# Swaps in a minibinder against a YbaB/EbfC family protein

The target was a nucleoid-associated protein of the YbaB/EbfC family from Katanobacteria.

Target sequence: MFEQMKQLNDLRKQGQKLKSEMERISVEVSEGDVRIKIRGDQEIEEITVDGEKRDDLKKALNKAIKESQKEVSKKLSGMLMDMKVPGL

Starting binder: SEKEEALESAIKYFAAMNPEFGFDLIEKAVKKLNGSGLSEEEKVEKLKKMFPISDEQAKKLLKIIQ

Folding the sequences together gives this model.
């Protein structure tokens, strides 16, 4: 029991270390009067329009991205569970 | 099959881009494989096709997750 929890925690820490590497990558793009700063894990850090921060747009778009990722995860999980494996 | 390979590739890309969702998918895949008649080597091969993990990581997951 304790050994299994330790091994799972170690694996989670390795995954979080990789996620931290992606979070450190930042890209800034401009299209017209819109400027967007986005991380390697696709989290939007900042949106400005005409030089003004738009936290409302940042929050809405990050929510939409997260919901899209969640829906893809659900679909892939279902397809994985439907996949045929010998012996089942 | 062609559908299985496409699914495995889609899971691999999604898990690499989204680590927190990828761990949930790994757990489901391991539980399914541990309920199968596949050998340990075959289970490891299948996991590596769907997730960016090493042989050693796959073997540990197969032991820990029942």
């Amino acid at each position: 029991m304790f050994e299994q929890m330790k091994q799972l925690n170690d694996l989670r820490k390795q995954g979080q270390k990789l996620k931290s590497e992606m979070e450190r990558i930042s890209v800034e793009v401009s299209e017209g009067d819109v400027r967007i700063k986005i991380r390697g894990d696709q989290e939007i850090e900042e949106i400005t329009v005409d030089g003004e921060k738009r936290d409302d747009l940042k929050k809405a778009l990050n929510k939409a991205i997260k919901e899209s990722q969640k829906e893809v995860s659900k679909k892939l999980s279902g397809m994985l569970m439907d996949m045929k494996v010998p012996g089942l | 099959s062609e559908k299985e390979e496409a699914l495995e590739s889609a899971i691999k890309y999604f898990a690499a881009m989204n680590p927190e969702f990828g761990f949930d998918l790994i757990e489901k895949a391991v539980k399914k494989l541990n309920g199968s008649g596949l050998s340990e080597e075959e289970k490891v091969e299948k996991l590596k096709k769907m997730f960016p993990i090493s042989d050693e990581q796959a073997k540990k997951l197969l032991k820990i997750i029942q």

All structures, and all verdicts on binding, were computed rather than measured.

## Mutant 1: Phe14Tyr

Putting tyrosine in place of Phe14 in the binder was predicted to make binding weaker. The phenylalanine, on helix 1, had rested against target Gln69, Val72, Ser73 and Leu76. The mutant could not be placed reliably on the target, so I could only infer that this partly hydrophobic patch accommodated the extra hydroxyl poorly.

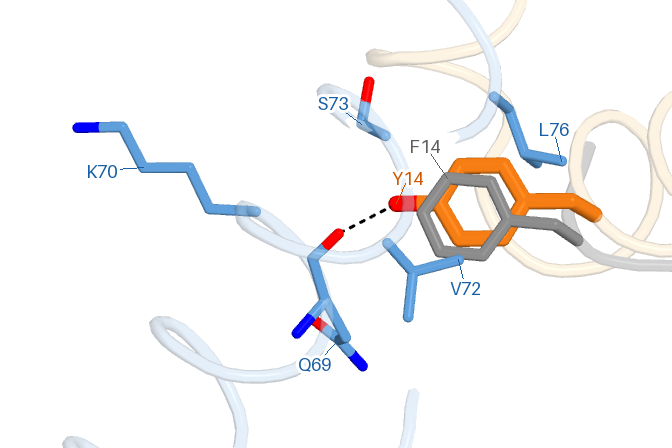
Tyrosine (new side chain, orange) in place of Phe14 (old, gray), with target Gln69, Val72, Ser73 and Leu76 (blue). Each close-up shows one of several predicted models, with close polar atoms joined by dashes; a bond that most other predictions lack is treated as absent in the text.

## Mutant 2: Phe21Ile, Leu25Asp

The computed effect of isoleucine in place of Phe21 and aspartate in place of Leu25 was a large reduction in binding. On binder helix 2, Phe21 had touched target Lys66, Gln69, Lys70 and Ser73, while Leu25 had met target Leu76 and Ser77. No dependable complex emerged. Burying a carboxylate beside a leucine was a plausible cost, although the swaps were not separated.

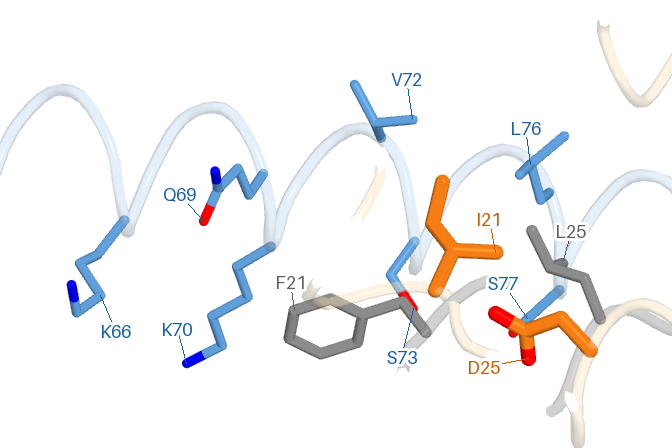
Isoleucine in place of Phe21 and aspartate in place of Leu25, with target Gln69, Ser73, Leu76 and Ser77.

## Mutant 3: Asn18Leu, Phe21Tyr, Lys28Phe

Relative to the parent sequence, leucine in place of Asn18, tyrosine in place of Phe21 and phenylalanine in place of Lys28 were predicted to disfavor complex formation. The new contacts were uncertain. Binder Asn18, in a loop, had hydrogen-bonded to target Gln69, which a leucine side chain cannot do. The other swaps altered helix 2 where it faced target Ser73 and Ser77.

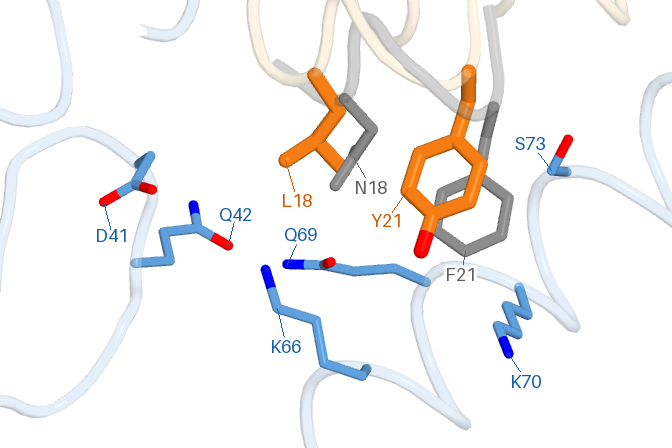
Tyrosine in place of Phe21 and leucine in place of Asn18, with target Lys66, Gln69, Lys70 and Ser73.

## Mutant 4: Glu4Asp, Ala10Leu, Lys32Arg, Met50Phe

With aspartate in place of Glu4, leucine in place of Ala10, arginine in place of Lys32 and phenylalanine in place of Met50, binding was expected to decrease. Binder Lys32 had hydrogen-bonded to the target backbone at Met81 and Met83, and the others had lain near target Leu76, Leu80 and Met83. Three bulkier side chains may have crowded this surface, but no trustworthy model showed it.

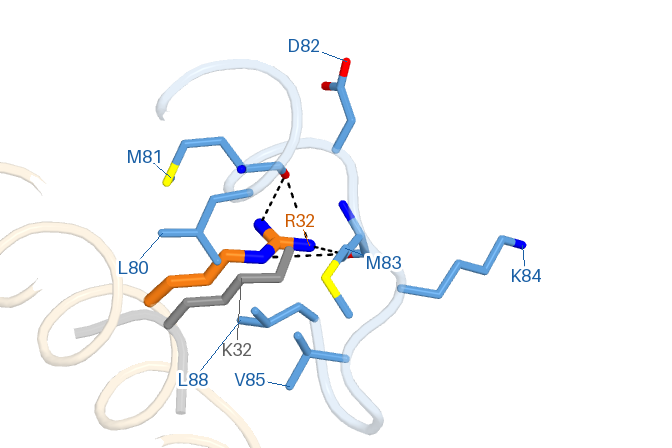
Arginine in place of Lys32, with target Met81, Met83, Val85 and Leu88.

## Mutant 5: Leu25Gln

My reading of the prediction was that glutamine in place of Leu25 greatly weakened binding. The leucine had sat against target Leu76 and Ser77, whereas the mutant found no convincing placement. Even a neutral polar group fared badly, suggesting that this site needed hydrophobic packing.

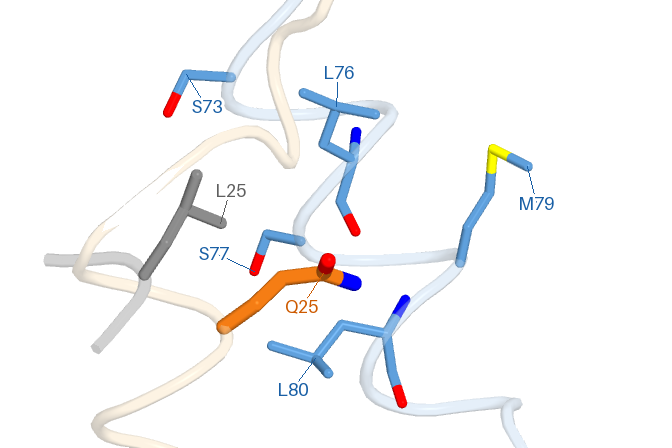
Glutamine in place of Leu25, overlaid on the parent's pose, with target Leu76, Ser77 and Leu80.

## Mutant 6: Leu7His, Phe23Ala, Lys46Pro

Once histidine in place of Leu7, alanine in place of Phe23 and proline in place of Lys46 were introduced, the design became a weaker predicted binder. Only Leu7 had made substantial contact, with target Met79 and Met83, and the new arrangement was unresolved. Histidine may have suited those methionines poorly, or proline may have disrupted binder helix 3.

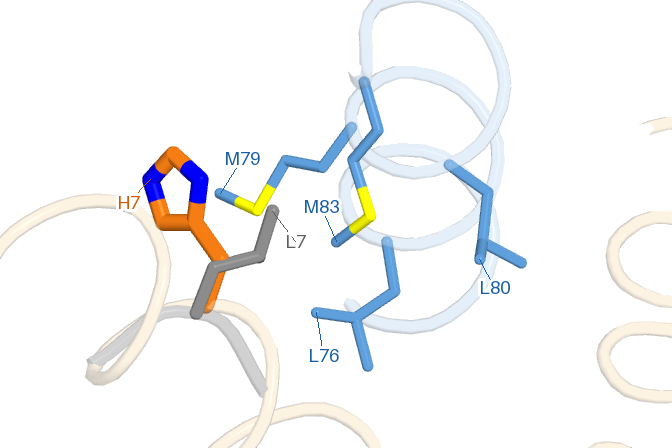
Histidine in place of Leu7, with target Met79 and Met83.

## Mutant 7: Leu7Asn, Glu20Lys, Lys28Glu, Ser36Thr

Adding asparagine in place of Leu7, lysine in place of Glu20, glutamate in place of Lys28 and threonine in place of Ser36 was expected to make binding much weaker. Binder Glu20 had formed a salt bridge with target Lys66, which lysine could not keep, and position 7 again turned polar. Binder Ser36 had touched target Val85 and Leu88. Without a credible complex, I could not apportion the loss.

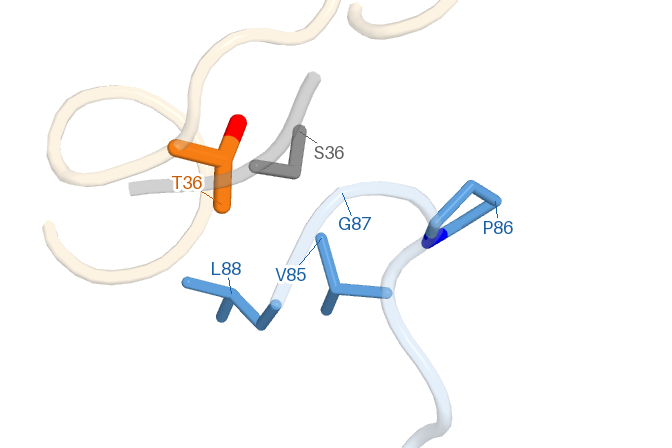
Threonine in place of Ser36, with target Val85, Pro86 and Leu88.

## Mutant 8: Glu20Asn, Lys32Arg

The modelled effect of asparagine in place of Glu20 and arginine in place of Lys32 was a reduction in binding. Asparagine removed the charge paired with target Lys66, and arginine's broad tip may have fitted poorly by the target backbone at Met81 and Met83. The mutant's geometry was too uncertain to check either idea.

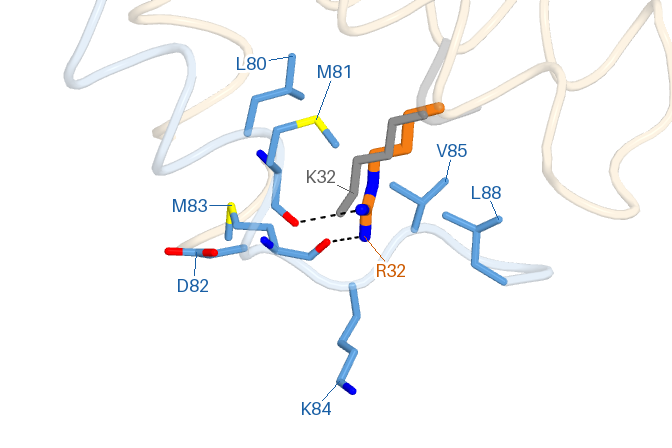
Arginine in place of Lys32, with target Leu80, Met81 and Met83.

## Mutant 9: Phe21Leu

Relative to the parent sequence, leucine in place of Phe21 was predicted to favor complex formation. Leucine kept only the ring's contact with target Gln69. Elsewhere, binder Pro19 reached target Leu18, and binder Phe23 reached target Leu11 and Arg12, although the salt bridge to target Lys66 and binder Leu7's contact with target Met83 disappeared. The smaller side chain perhaps let helix 2 settle differently. This mutant became the parent sequence.

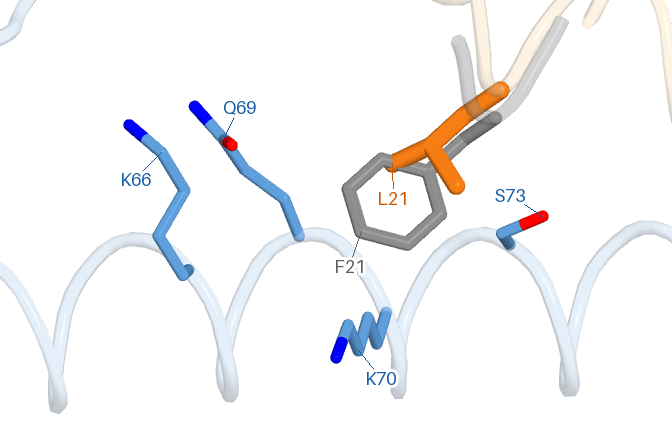
Leucine in place of Phe21, with target Lys66, Gln69, Lys70 and Ser73.

## Mutant 10: Phe14Trp

With tryptophan in place of Phe14, binding was expected to fall sharply. The phenylalanine had fitted against target Val72, Ser73 and Leu76, and the mutant had no well-defined position. The double ring was probably too large for that space.

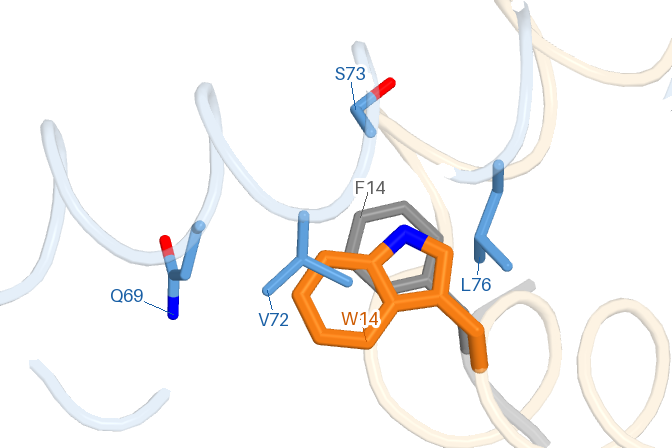
Tryptophan in place of Phe14, with target Val72, Ser73 and Leu76.

## Mutant 11: Leu21Ile, Ser36Lys

My reading of the calculation was that isoleucine in place of Leu21 and lysine in place of Ser36 weakened binding severely. No reliable new contacts emerged. Isoleucine branches next to the backbone and may have sat awkwardly by target Gln69, while lysine brought charge to a loop facing the hydrophobic target residues Val85 and Leu88.

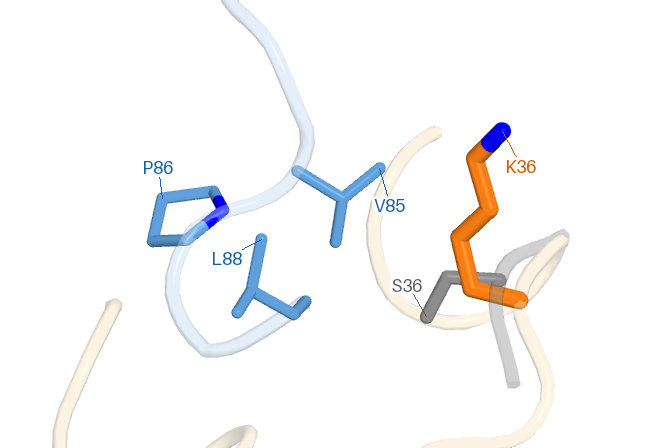
Lysine in place of Ser36, with target Val85, Pro86 and Leu88.

## Mutant 12: Glu2Asn, Lys3Glu, Glu20Asp, Gly37Ala

Once asparagine in place of Glu2, glutamate in place of Lys3, aspartate in place of Glu20 and alanine in place of Gly37 were introduced, the design became a tighter predicted binder. Binder position 20 traded contact with target Lys19 for a hydrogen bond to target Gln16. Ala37 kept glycine's backbone hydrogen bond to target Pro86 and added packing against it. Either could have helped, whereas positions 2 and 3 made no lasting contact. Binder Pro19 and Lys32 lost packing with target Leu18 and Met83, respectively. All four swaps were carried forward.

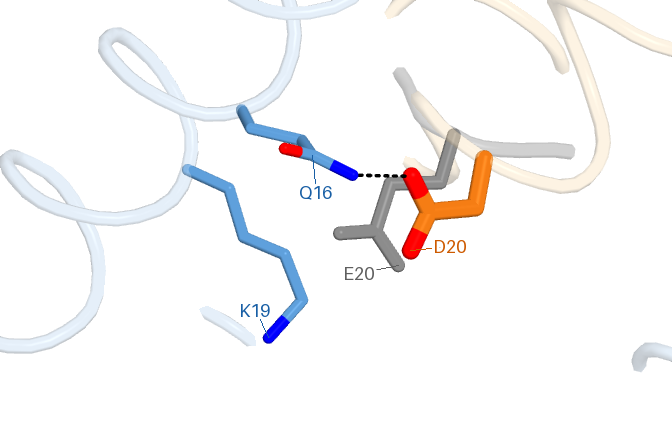
Aspartate in place of Glu20, with target Gln16 and Lys19.

## Mutant 13: Asp24Glu, Leu25Ser

Adding glutamate in place of Asp24 and serine in place of Leu25 was predicted to make binding far weaker. The complex was left undefined. Binder Asp24 had only grazed target Arg12, so losing the leucine against target Leu76 seemed the likelier cause, as in mutant 5.

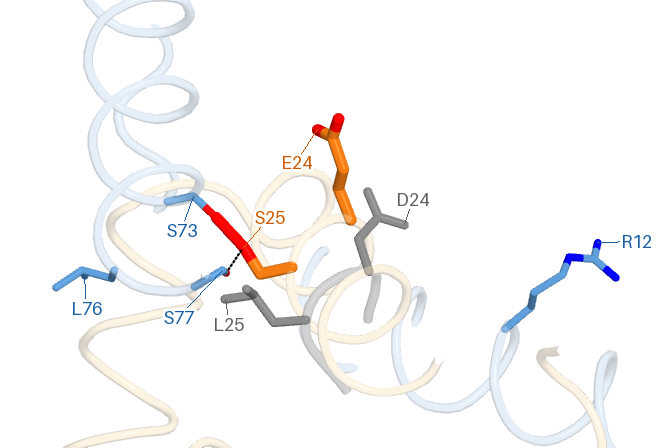
Serine in place of Leu25 and glutamate in place of Asp24, with target Arg12, Leu76 and Ser77.

## Mutant 14: Glu4Val, Phe14Lys, Glu27Arg, Leu38Asn

The computed effect of valine in place of Glu4, lysine in place of Phe14, arginine in place of Glu27 and asparagine in place of Leu38 was a steep reduction in binding. The mutant, which could not be positioned with confidence, lacked both the ring against target Val72 and Leu76 and the loop leucine against target Val85 and Pro86. Either hydrophobic loss could have mattered.

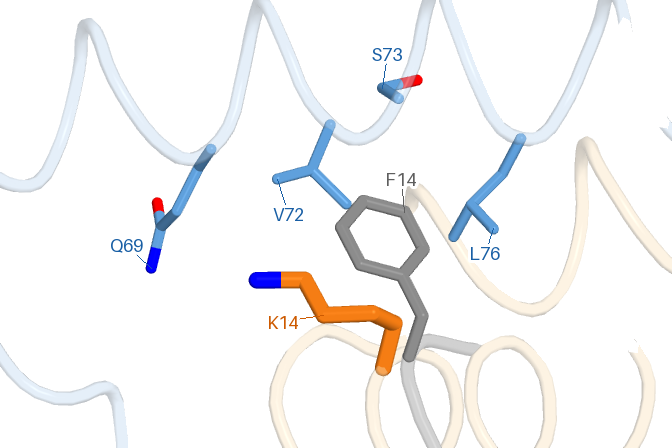
Lysine in place of Phe14, with target Gln69, Val72, Ser73 and Leu76.

## Mutant 15: Tyr13Ser, Ile26Gln

Relative to the parent sequence, serine in place of Tyr13 and glutamine in place of Ile26 were computed to favor complex formation. Neither position, on helices 1 and 2, touched the target steadily before or after, and binder Glu4 lost its packing with target Met83. The contacts did not explain the gain. Both swaps joined the parent sequence.

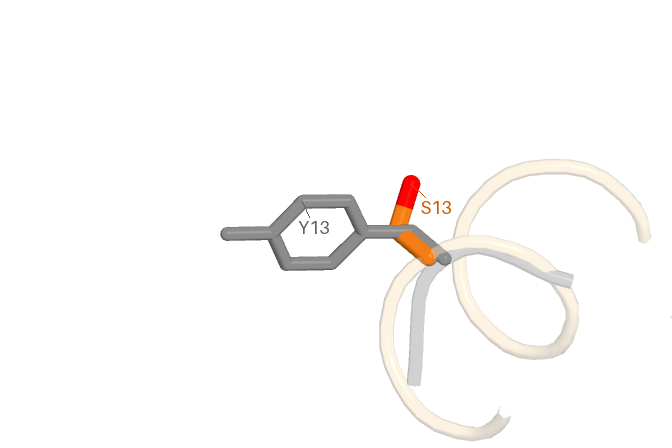
Serine in place of Tyr13, with no target residue near enough to draw.

## Mutant 16: Phe14His, Leu21Phe

With histidine in place of Phe14 and phenylalanine in place of Leu21, binding was expected to decrease greatly. Yet histidine kept all four target neighbors and added a hydrogen bond to target Ser73, while phenylalanine added contact with target Lys70. Binder Phe23 lost target Leu8. Burying a polar ring may have cost more than its hydrogen bond repaid, and the second swap also undid an earlier gain.

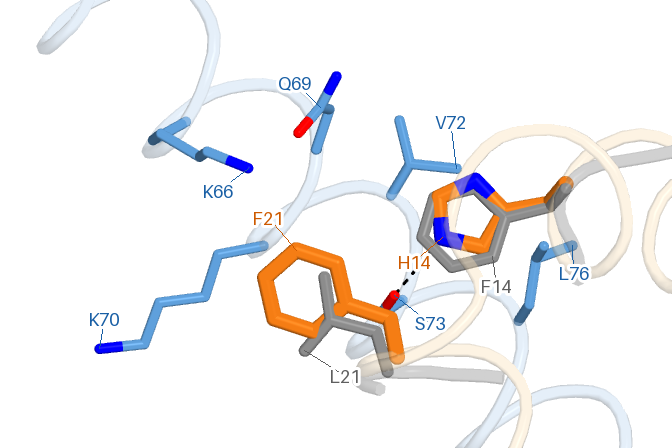
Histidine in place of Phe14 and phenylalanine in place of Leu21, with target Gln69, Lys70, Ser73 and Leu76.

## Mutant 17: Glu4Thr, Glu27Ile, Ile65Leu

My reading of the model was that threonine in place of Glu4, isoleucine in place of Glu27 and leucine in place of Ile65 strengthened binding. Positions 4 and 27 still only brushed the target, and position 65, on helix 4, still met target Leu8. Binder Leu21 gained contact with target Lys70, but little else explained the result. All three swaps were kept.

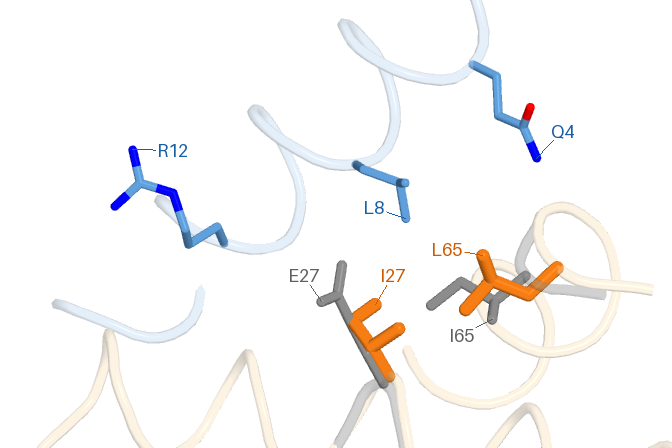
Leucine in place of Ile65 and isoleucine in place of Glu27, with target Gln4, Leu8 and Arg12.

## Mutant 18: Lys32Met

Once methionine in place of Lys32 was introduced, predicted binding became neither clearly tighter nor weaker. Methionine gave up hydrogen bonds to the target backbone at Leu80, Met81 and Met83, but lay against target Leu80, Met81 and Leu88. Hydrophobic contact perhaps made up the difference. The parent sequence kept its lysine.

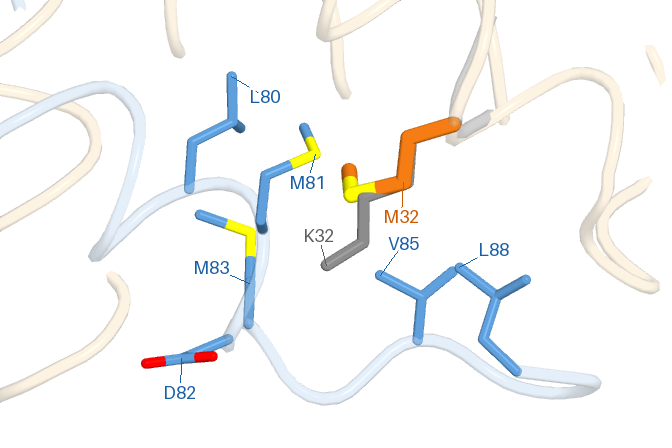
Methionine in place of Lys32, with target Leu80, Met81, Met83 and Leu88.

## Mutant 19: Leu21Phe, Ala29Val, Met50Ala, Lys60Glu

Adding phenylalanine in place of Leu21, valine in place of Ala29, alanine in place of Met50 and glutamate in place of Lys60 was expected to make binding much weaker. Positions 21, 29 and 60 kept their partners, while position 50 lost its faint contacts. Binder Thr4 and Glu8 gained contacts with the target's tail, but binder Ile11, Lys32 and Ser36 lost packing with target Leu80, Met81 and Leu88, respectively. The larger valine may have disturbed the fit around target Leu80, though the restored phenylalanine was also suspect.

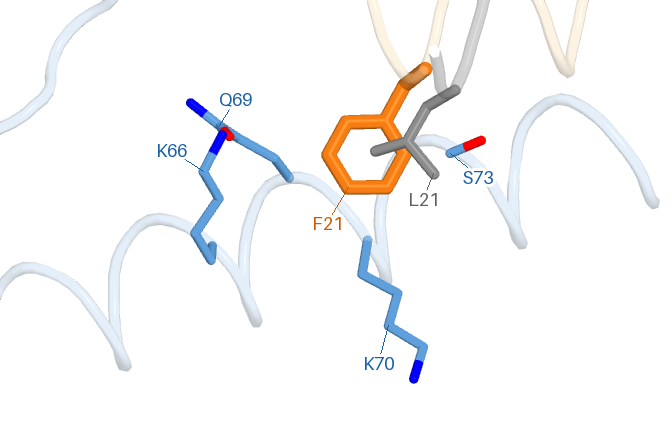
Phenylalanine in place of Leu21, with target Gln69, Lys70 and Ser73.

## The resulting design

Mutant 17 was the best overall, with far better predicted binding than the start. It combined the swaps of mutants 9, 12, 15 and 17.

Final binder: SNETEALESAIKSFAAMNPDLGFDLQIKAVKKLNGSALSEEEKVEKLKKMFPISDEQAKKLLKILQ

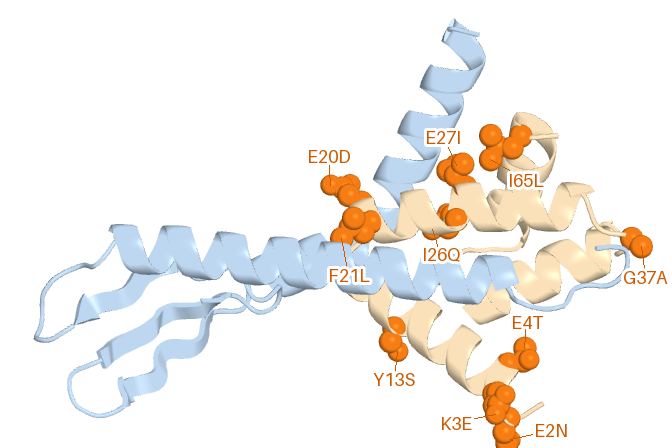
The final complex, with the target pale blue, the binder pale orange and side chains that differ from the start as orange spheres.

## What the predictions favored

The predictions favored hydrophobic cover for the target helix from Gln69 to Leu80, supplied by binder Leu7, Ile11, Phe14, Leu21, Leu25 and Ala29. Single swaps supported phenylalanine at 14, leucine over phenylalanine at 21, and leucine at 25.

Around this center, binder Lys32, Ser36, Ala37 and Leu38 held the target's tail, with methionine about as good at 32. Binder Phe23 and helix 4 covered target Leu8 and Leu11. Short polar side chains added to the fit, with binder Asn18 bonded to target Gln69, and binder Asp20 to target Arg12 and Gln16.

The clearest things to avoid were a polar or charged residue at binder position 25 and a larger or more polar one at 14. Polar residues at 7, isoleucine at 21 and arginine at 32 also appeared only in mutants with weaker predicted binding, but always alongside other swaps.